Engineer: What is the target, and where does the binder sit?

Analyst: It is the EIIA component of the ascorbate-specific PTS system from Kocuria. The site combines helices, loops and a little strand, with nonpolar side chains alongside charged ones.

Engineer: The target sequence is: MAQLHELVTPESIRLDARAHDWRSAIRAAGKLLAKSGAGSPAFTKAMIKNVEEHGPYIVIAPGFAFAHAQAPDLVSRTAMSWARLKKPVKFGNADNDPVTLVAALASADSTQHIRAMRQLMSVVENQETRQQLETASNVDEFLAVLKRLNEW

The starting design, an 86-residue minibinder, is: MTDEEKTKALQKNFAEAVKNGEEVDKDEVGRAMGELASKSPYYLYKFLAFFIALLYKYGGDKKKYKQAKELADKFFDSYAEAMAQQ

The predicted pose of the binder on its target:
């Protein structure tokens, strides 16, 4: 059973990502997935296309976007990236804008996709945990927050 | 009803059930999954955002928070079962 922190490597986390708009915010998370070997430029385009077609539905909590695409042919393995943005970015979601943290999930397996979504909900619905992710000083601290959620 | 209208109606029913301390019919949860969330990631994520908002709303009310969390768990259990059949 894959835990949330097992989907993430230090190379797929950026705590000072630069983005000027919502497309560049998704690209920042997509580049981290590609760097980890799980994503691709085509997968990043698919994630952006979802938002162009459906609006900013991926902004699922205050300040938090969870980018994805159902494109199993474009991904080699299940992995997650996290981009914490240097500056807040508006996605156009009236309830949850502006965004400061973007997670992206590359998923070749619907079972792992569902598991990651449920674990992510546990992360973002807890305001204290969310604050810990926003204020982590380094990648190791960030990962430690994700690991502690799986100990419950 | 359109899928968007069905989604809003189900979300309203779920919110009222938690507000009033009422249980939600398990068949209604399964119907929501079968008709909406399993058909499209868009609707799945709409329910995800809805449950997160509901949990935020009741963060200071342990009974309603627990009920909202249980409802979310039932929803995602049903989604997992639906996807396993595919």
């Amino acid at each position: 059973m894959a835990q949330l922190h097992e989907l993430v490597t230090p190379e797929s986390i950026r705590l000072d990502a630069r983005a000027h708009d919502w497309r560049s915010a998704i690209r920042a998370a997509g580049k981290l997935l590609a760097k980890s070997g799980a994503g691709s430029p085509a997968f990043t385009k698919a994630m952006i296309k979802n938002v162009e077609e459906h609006g900013p539905y991926i902004v699922i909590a205050p300040g938090f976007a969870f980018a994805h695409a159902q494109a199993p042919d474009l991904v080699s393995r299940t992995a997650m990236s996290w981009a914490r943005l240097k500056k807040p970015v508006k996605f156009g979601n009236a309830d949850n804008d502006p965004v400061t943290l973007v997670a992206a999930l590359a998923s070749a397996d619907s079972t792992q996709h569902i598991r990651a979504m449920r674990q992510l909900m546990s992360v973002v619905e807890n305001q204290e945990t969310r604050q810990q992710l926003e204020t982590a000083s380094n990648v190791d601290e960030f990962l430690a927050v994700l690991k502690r959620l799986n100990e419950w | 009803m359109t899928d968007e209208e069905k989604t809003k109606a189900l979300q309203k029913n779920f919110a009222e059930a938690v507000k009033n301390g009422e249980e939600v019919d398990k068949d209604e949860v399964g119907r929501a999954m079968g008709e909406l969330a399993s058909k499209s990631p868009y609707y799945l994520y709409k329910f995800l955002a809805f449950f997160i908002a509901l949990l935020y709303k009741y963060g200071g009310d342990k009974k309603k928070y627990k009920q909202a969390k249980e409802l979310a768990d039932k929803f995602f259990d049903s989604y997992a079962e639906a996807m396993a059949q595919q």

What are the comparisons based on?

Analyst: All structures and effects are computed by structure prediction, not measured. Each step makes a substitution in the parent, the best design so far. The binder meets the target through its third and fourth helices.

Engineer: Hypothetically, would I52Y make this binder worse at binding the target or better?

Analyst: Worse, by prediction. Binder Ile52, in helix 3, lies against target Ile60, Ala61, Met121, Val124 and Glu125. Tyrosine adds target Pro62 and a hydrogen bond to the Val124 backbone, but both it and binder Leu48 lose Ile60. The ring is probably too bulky for this mostly nonpolar spot.

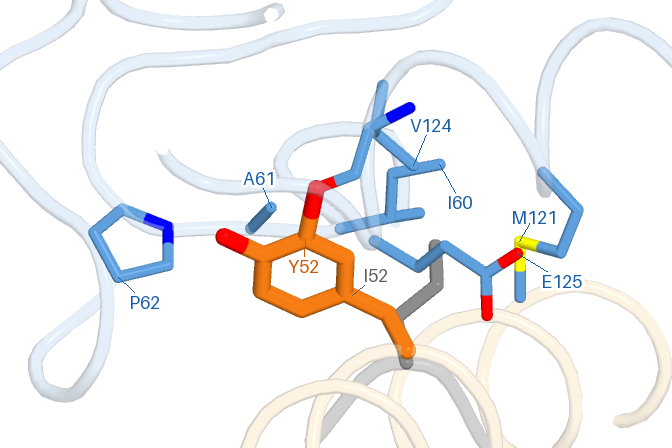
I52Y, with the old side chain gray, the new one orange and target residues blue, including Ile60, Met121 and Val124. These views use one predicted model apiece and draw its polar contacts as dashes; the text follows the consensus of the predictions, so the two can differ.

Engineer: If we make Y56W, do we lose affinity?

Analyst: No, predicted affinity is kept. Binder Tyr56, in helix 3, touches target Ala61, Pro62, Val124, Glu125 and Gln127 and hydrogen-bonds to the Val124 backbone. Tryptophan retains only Pro62 and Gln127, so that bond appears dispensable. A tie leaves the parent in place.

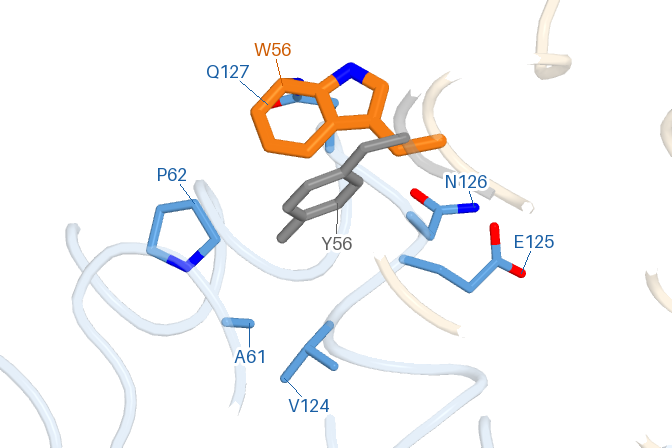
Y56W beside target Pro62, Val124 and Gln127.

Engineer: Does the F76E variant lose affinity for the target?

Analyst: Yes, affinity is predicted to drop. Binder Phe76, in helix 4, rests on target Arg118 and Met121. Glutamate forms a salt bridge with Arg118 and touches target Ile114, but leaves Met121, and the binder shifts. The charge pair apparently cannot replace the ring's nonpolar packing.

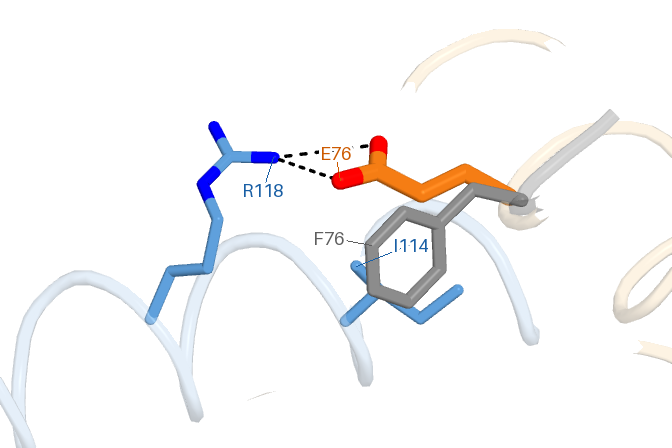
F76E near target Ile114 and Arg118, with the old binder overlaid on the new pose.

Engineer: Would A68V make binding worse or better?

Analyst: Far better in the prediction, and this variant becomes the parent. Neither alanine nor valine at this helix 4 position makes steady contact with the target. Elsewhere, binder Tyr45 gains target Ile60 and a hydrogen bond to the target Phe66 backbone, while losing target Met117. Valine may improve the binder's internal packing, but the contacts do not explain so large a gain.

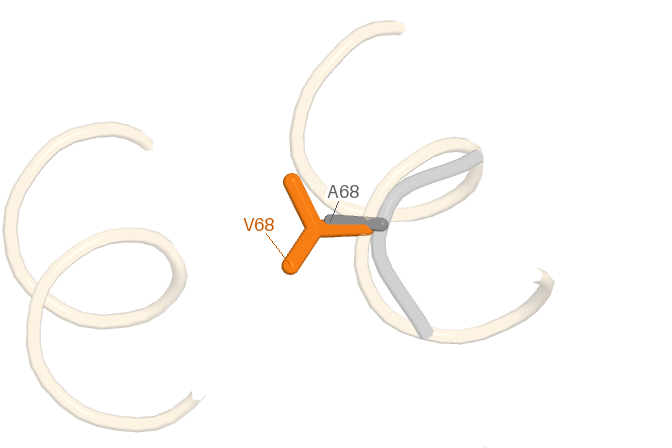
A68V, with no target residue near enough to draw.

Engineer: If we make Y56M in that parent, do we lose affinity?

Analyst: No, modelled affinity holds. Methionine keeps the tyrosine's contacts with target Pro62 and Glu125, giving up Val124 and Gln127. An aromatic ring seems unnecessary here. The parent keeps tyrosine.

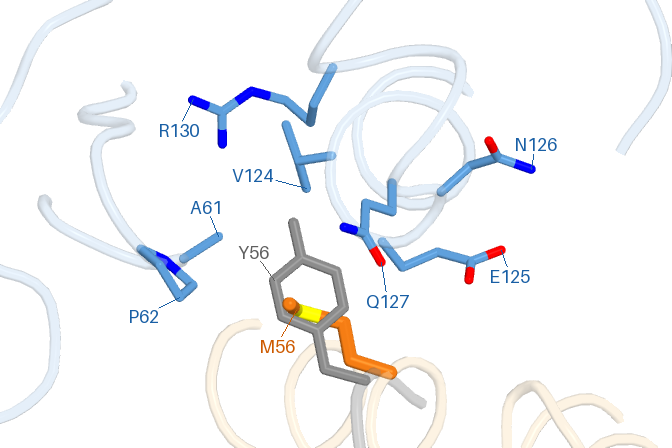
Y56M with target Pro62, Val124, Glu125 and Gln127.

Engineer: Does the Y56E variant lose affinity?

Analyst: No, computed affinity is preserved. Glutamate gives up the tyrosine's packing and hydrogen bond but forms a salt bridge with target Arg130, which may compensate. The parent stays.

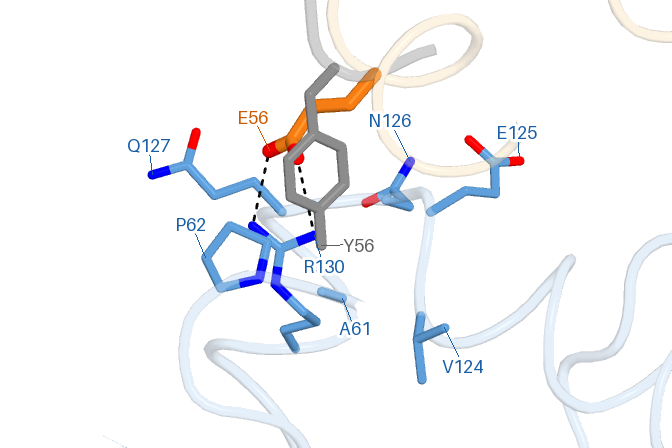
Y56E with target Pro62, Glu125 and Arg130.

Engineer: Hypothetically, would L55E weaken binding or strengthen it?

Analyst: Neither, by prediction, so it is not carried forward. Binder Leu55, in helix 3, leans on target Glu125. Glutamate keeps that contact while bringing two negative charges together. Perhaps exposure to water softens the repulsion.

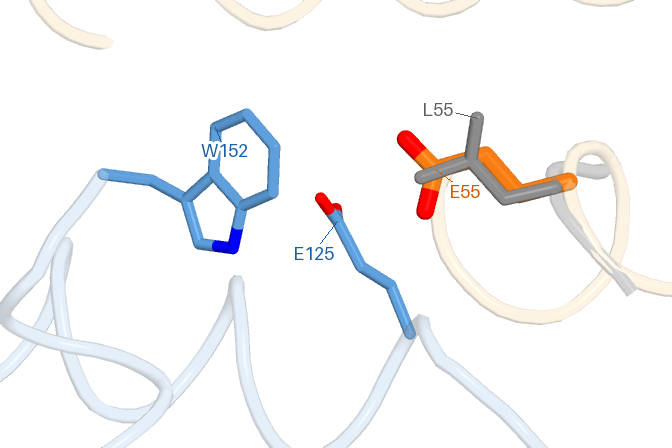
L55E near target Glu125 and Trp152.

Engineer: If we make Y56G, do we lose affinity?

Analyst: Yes, predicted affinity falls. The tyrosine's contacts with target Pro62, Val124, Glu125 and Gln127 vanish, and glycine makes no steady ones. Binder Lys69 also loses its salt bridge to target Glu125, but that happens with the tolerated replacements too. More likely, this position needs some side chain that reaches the target, or glycine's flexibility weakens the helix.

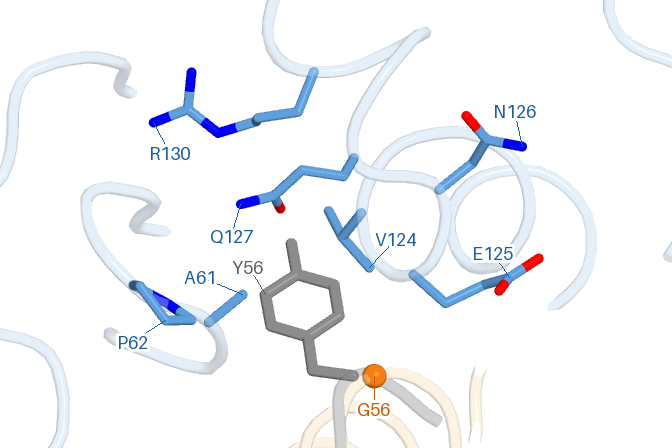
Y56G opposite target Pro62, Val124, Glu125 and Gln127.

Engineer: Does the F76D variant lose affinity for the target?

Analyst: Yes, and the predicted loss is large. In this parent, Phe76 covers target Met117, Arg118 and Met121. Aspartate pairs with Arg118 and touches target Ile114 but abandons both methionines. The pose moves, and binder Leu48, Ala49 and Ile52 all come off target Ile60. As with glutamate, a charged group seems a poor match for this nonpolar surface.

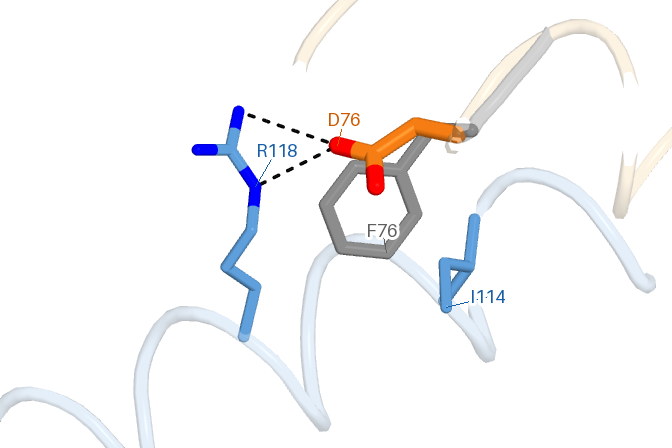
F76D near target Ile114 and Arg118, with the old binder superimposed on the new pose.

Engineer: Would S78Y make this binder worse or better?

Analyst: Neither, in the model. At this helix 4 position, serine and tyrosine both lack steady target contact, and the rest of the interface is unchanged. The ring probably lies clear of the site. The parent keeps serine.

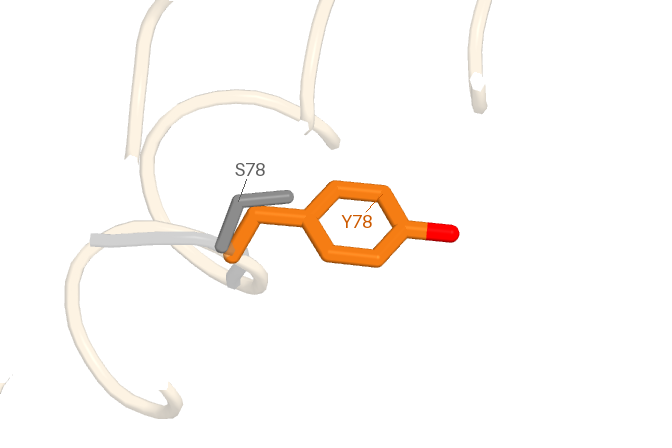
S78Y, with no target residue within drawing range.

Engineer: If we make L44G, do we lose affinity?

Analyst: No, we are predicted to gain it, and L44G joins A68V in the parent. Binder Leu44, in helix 3, presses on target Met117, which glycine only grazes. Binder Tyr45 and Leu48 now reach Met117, and binder Leu55 reaches target Met121. Removing the leucine may let its neighbours settle closer, outweighing glycine's usual cost in a helix.

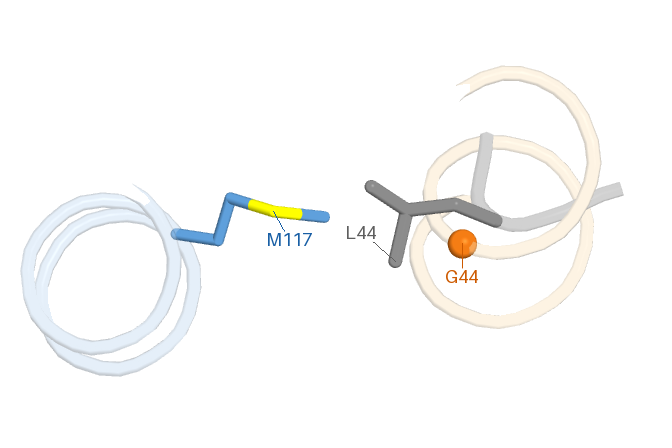
L44G beside target Met117.

Engineer: Does the F76R variant lose affinity?

Analyst: Yes, computed affinity falls sharply. Arginine keeps the phenylalanine's contacts with target Arg118 and Met121, but loses Met117 and puts a positive charge beside Arg118. Binder Ile52 and Leu55 also lose Met121. Repulsion may contribute, but since both charges fare poorly here, the shared cause is probably the missing hydrophobic ring.

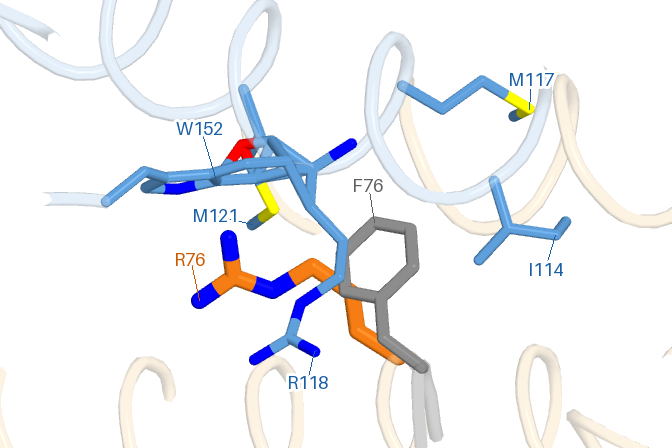
F76R among target Met117, Arg118 and Met121.

Engineer: Hypothetically, would A49L make binding worse or better?

Analyst: Far worse, by prediction. Binder Ala49, in helix 3, sits against target Ile60. Leucine does too, but binder Tyr45 loses target Ile58 and Ile60, and binder Pro41 loses target His68. The larger side chain may wedge open a close fit.

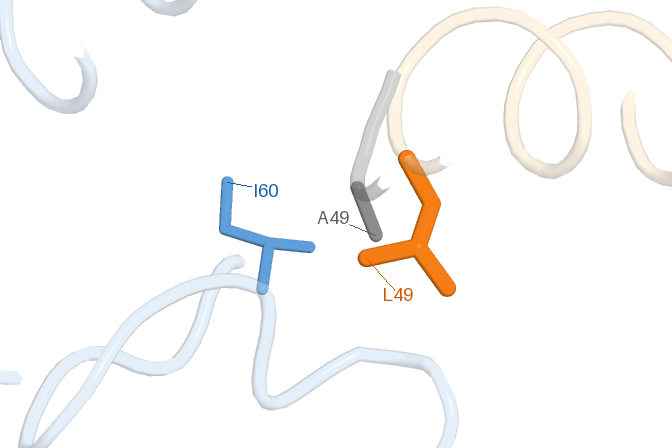
A49L next to target Ile60.

Engineer: If we make D77E, do we lose affinity?

Analyst: No, affinity is expected to hold, and the parent stays. Binder Asp77, in helix 4, forms a salt bridge with target Arg118, whereas the longer glutamate hardly meets it. The bridge may matter little because binder Asp73 also pairs with that arginine.

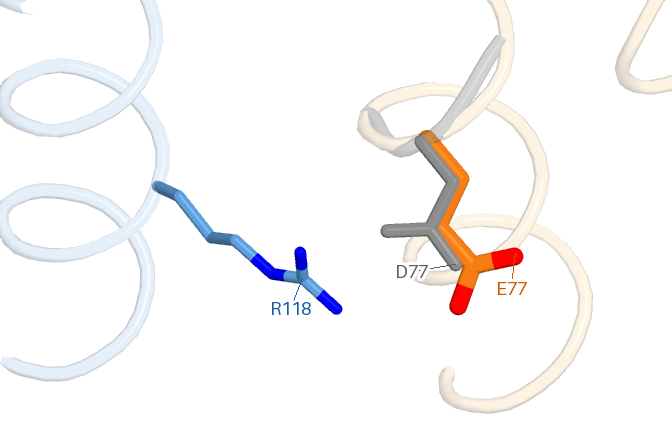
D77E beside target Arg118.

Engineer: Does the I52L variant lose affinity for the target?

Analyst: No, predicted affinity is preserved. Leucine retains the isoleucine's contacts with target Ile60, Met121 and Val124, and trades Ala61 for Glu125. Unlike tyrosine, it matches isoleucine in size and nonpolar character, which seems to be what counts. Isoleucine stays in the parent.

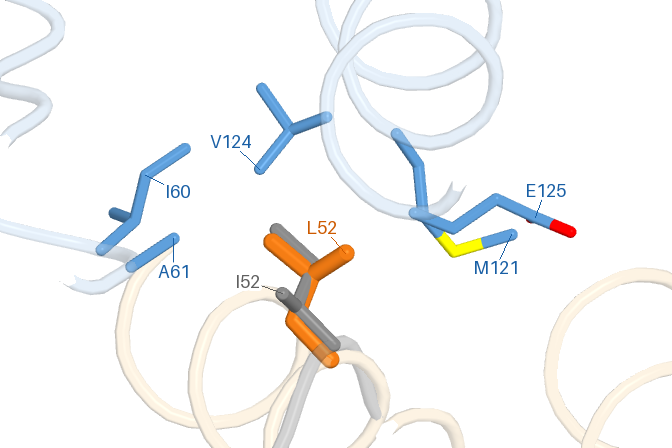
I52L among target Ile60, Ala61, Met121, Val124 and Glu125.

Engineer: Would D77T leave binding worse or better?

Analyst: Neither, as modelled, so the parent is unchanged. Threonine loses the aspartate's salt bridge and only brushes target Arg118, suggesting that a negative charge is optional here.

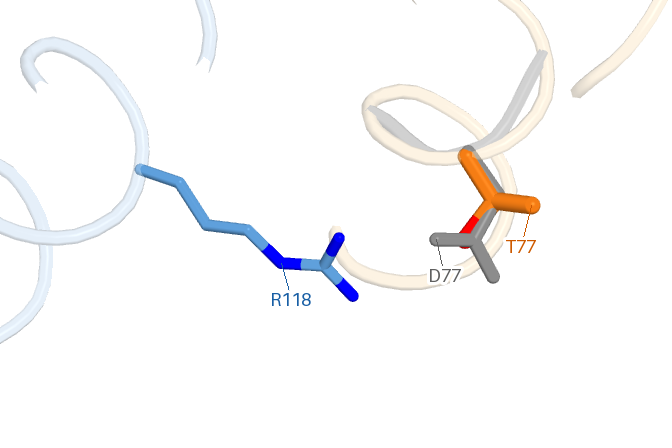
D77T near target Arg118.

Engineer: If we make A49Y, do we lose affinity?

Analyst: Yes, predicted affinity falls a long way. Tyrosine keeps the alanine's contact with target Ile60 and adds a hydrogen bond to target Asp95, but binder Ile52 loses target Ala61 and binder Tyr56 loses target Val124. Taken with leucine, this points to a shortage of room that an extra hydrogen bond cannot offset.

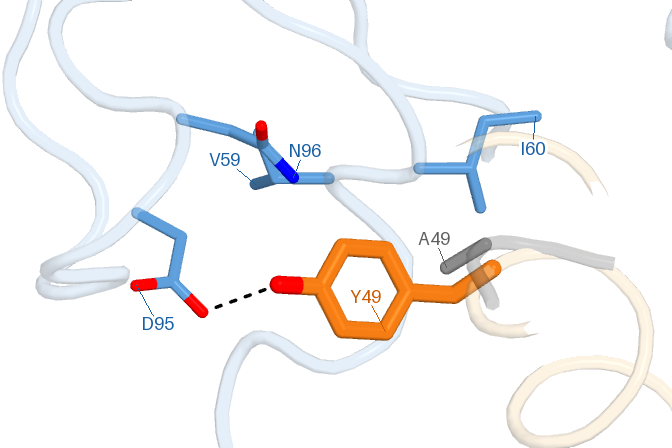
A49Y with target Ile60 and Asp95.

Engineer: Does the D77N variant lose affinity?

Analyst: No, modelled affinity is about the same, and the parent keeps aspartate. Asparagine replaces the salt bridge to target Arg118 with a hydrogen bond, again implying that this charge pair adds little.

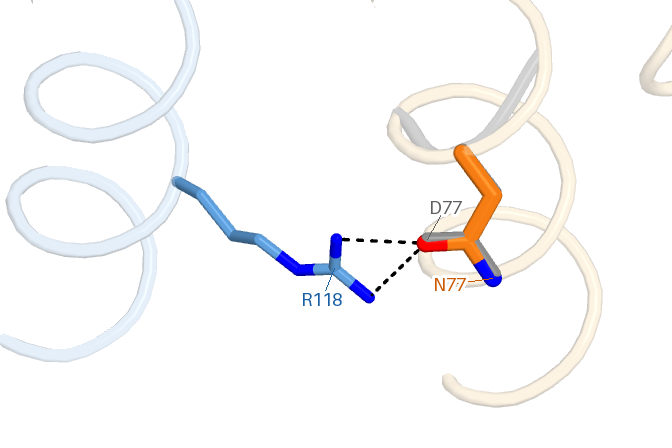
D77N next to target Arg118.

Engineer: Hypothetically, would Y79F make binding worse or better?

Analyst: Neither, by prediction, so tyrosine stays. Binder Tyr79, in helix 4, lies on target Ile114 and Met117, as does phenylalanine, so the hydroxyl appears unnecessary. Binder Tyr45 loses its hydrogen bond to the target Phe66 backbone without evident cost.

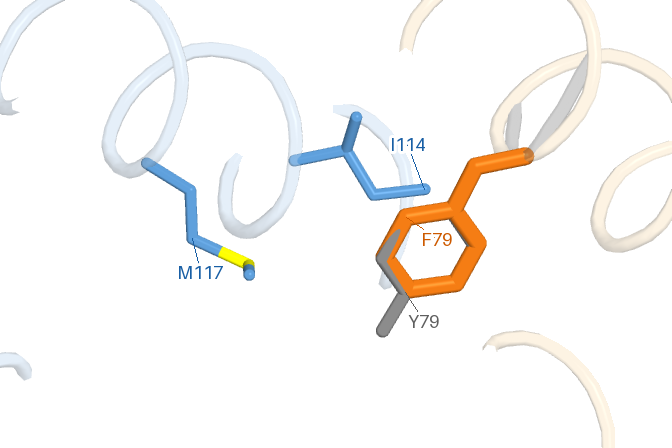
Y79F beside target Ile114 and Met117.

Engineer: Which design is best overall?

Analyst: The one carrying A68V and L44G. It is predicted to bind far better than the start, with a confidently modelled interface. Its sequence is: MTDEEKTKALQKNFAEAVKNGEEVDKDEVGRAMGELASKSPYYGYKFLAFFIALLYKYGGDKKKYKQVKELADKFFDSYAEAMAQQ

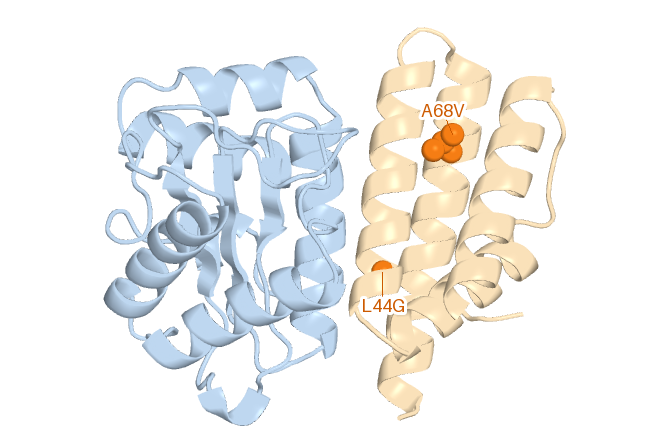
The whole final complex, with the target pale blue, the binder pale orange and the substitutions L44G and A68V as orange spheres.

Engineer: So what does this target want from a binder?

Analyst: The predictions favor close nonpolar packing over target Ile60, Met117 and Met121. On the binder, that means a small alanine at 49, a medium aliphatic side chain such as isoleucine or leucine at 52, and the hydrophobic ring of Phe76. Binder Tyr45 and Leu48 share that surface, though no substitution tests them. Glycine at 44 and valine at 68 are favored too, apparently through indirect effects.

Around this core, binder position 56 accepts varied side chains that reach the target, while 55, 77, 78 and 79 tolerate the replacements tried. The predictions argue against bulk at 49, tyrosine at 52, glycine at 56 and either charge at 76, and against giving up core packing to gain a hydrogen bond or salt bridge.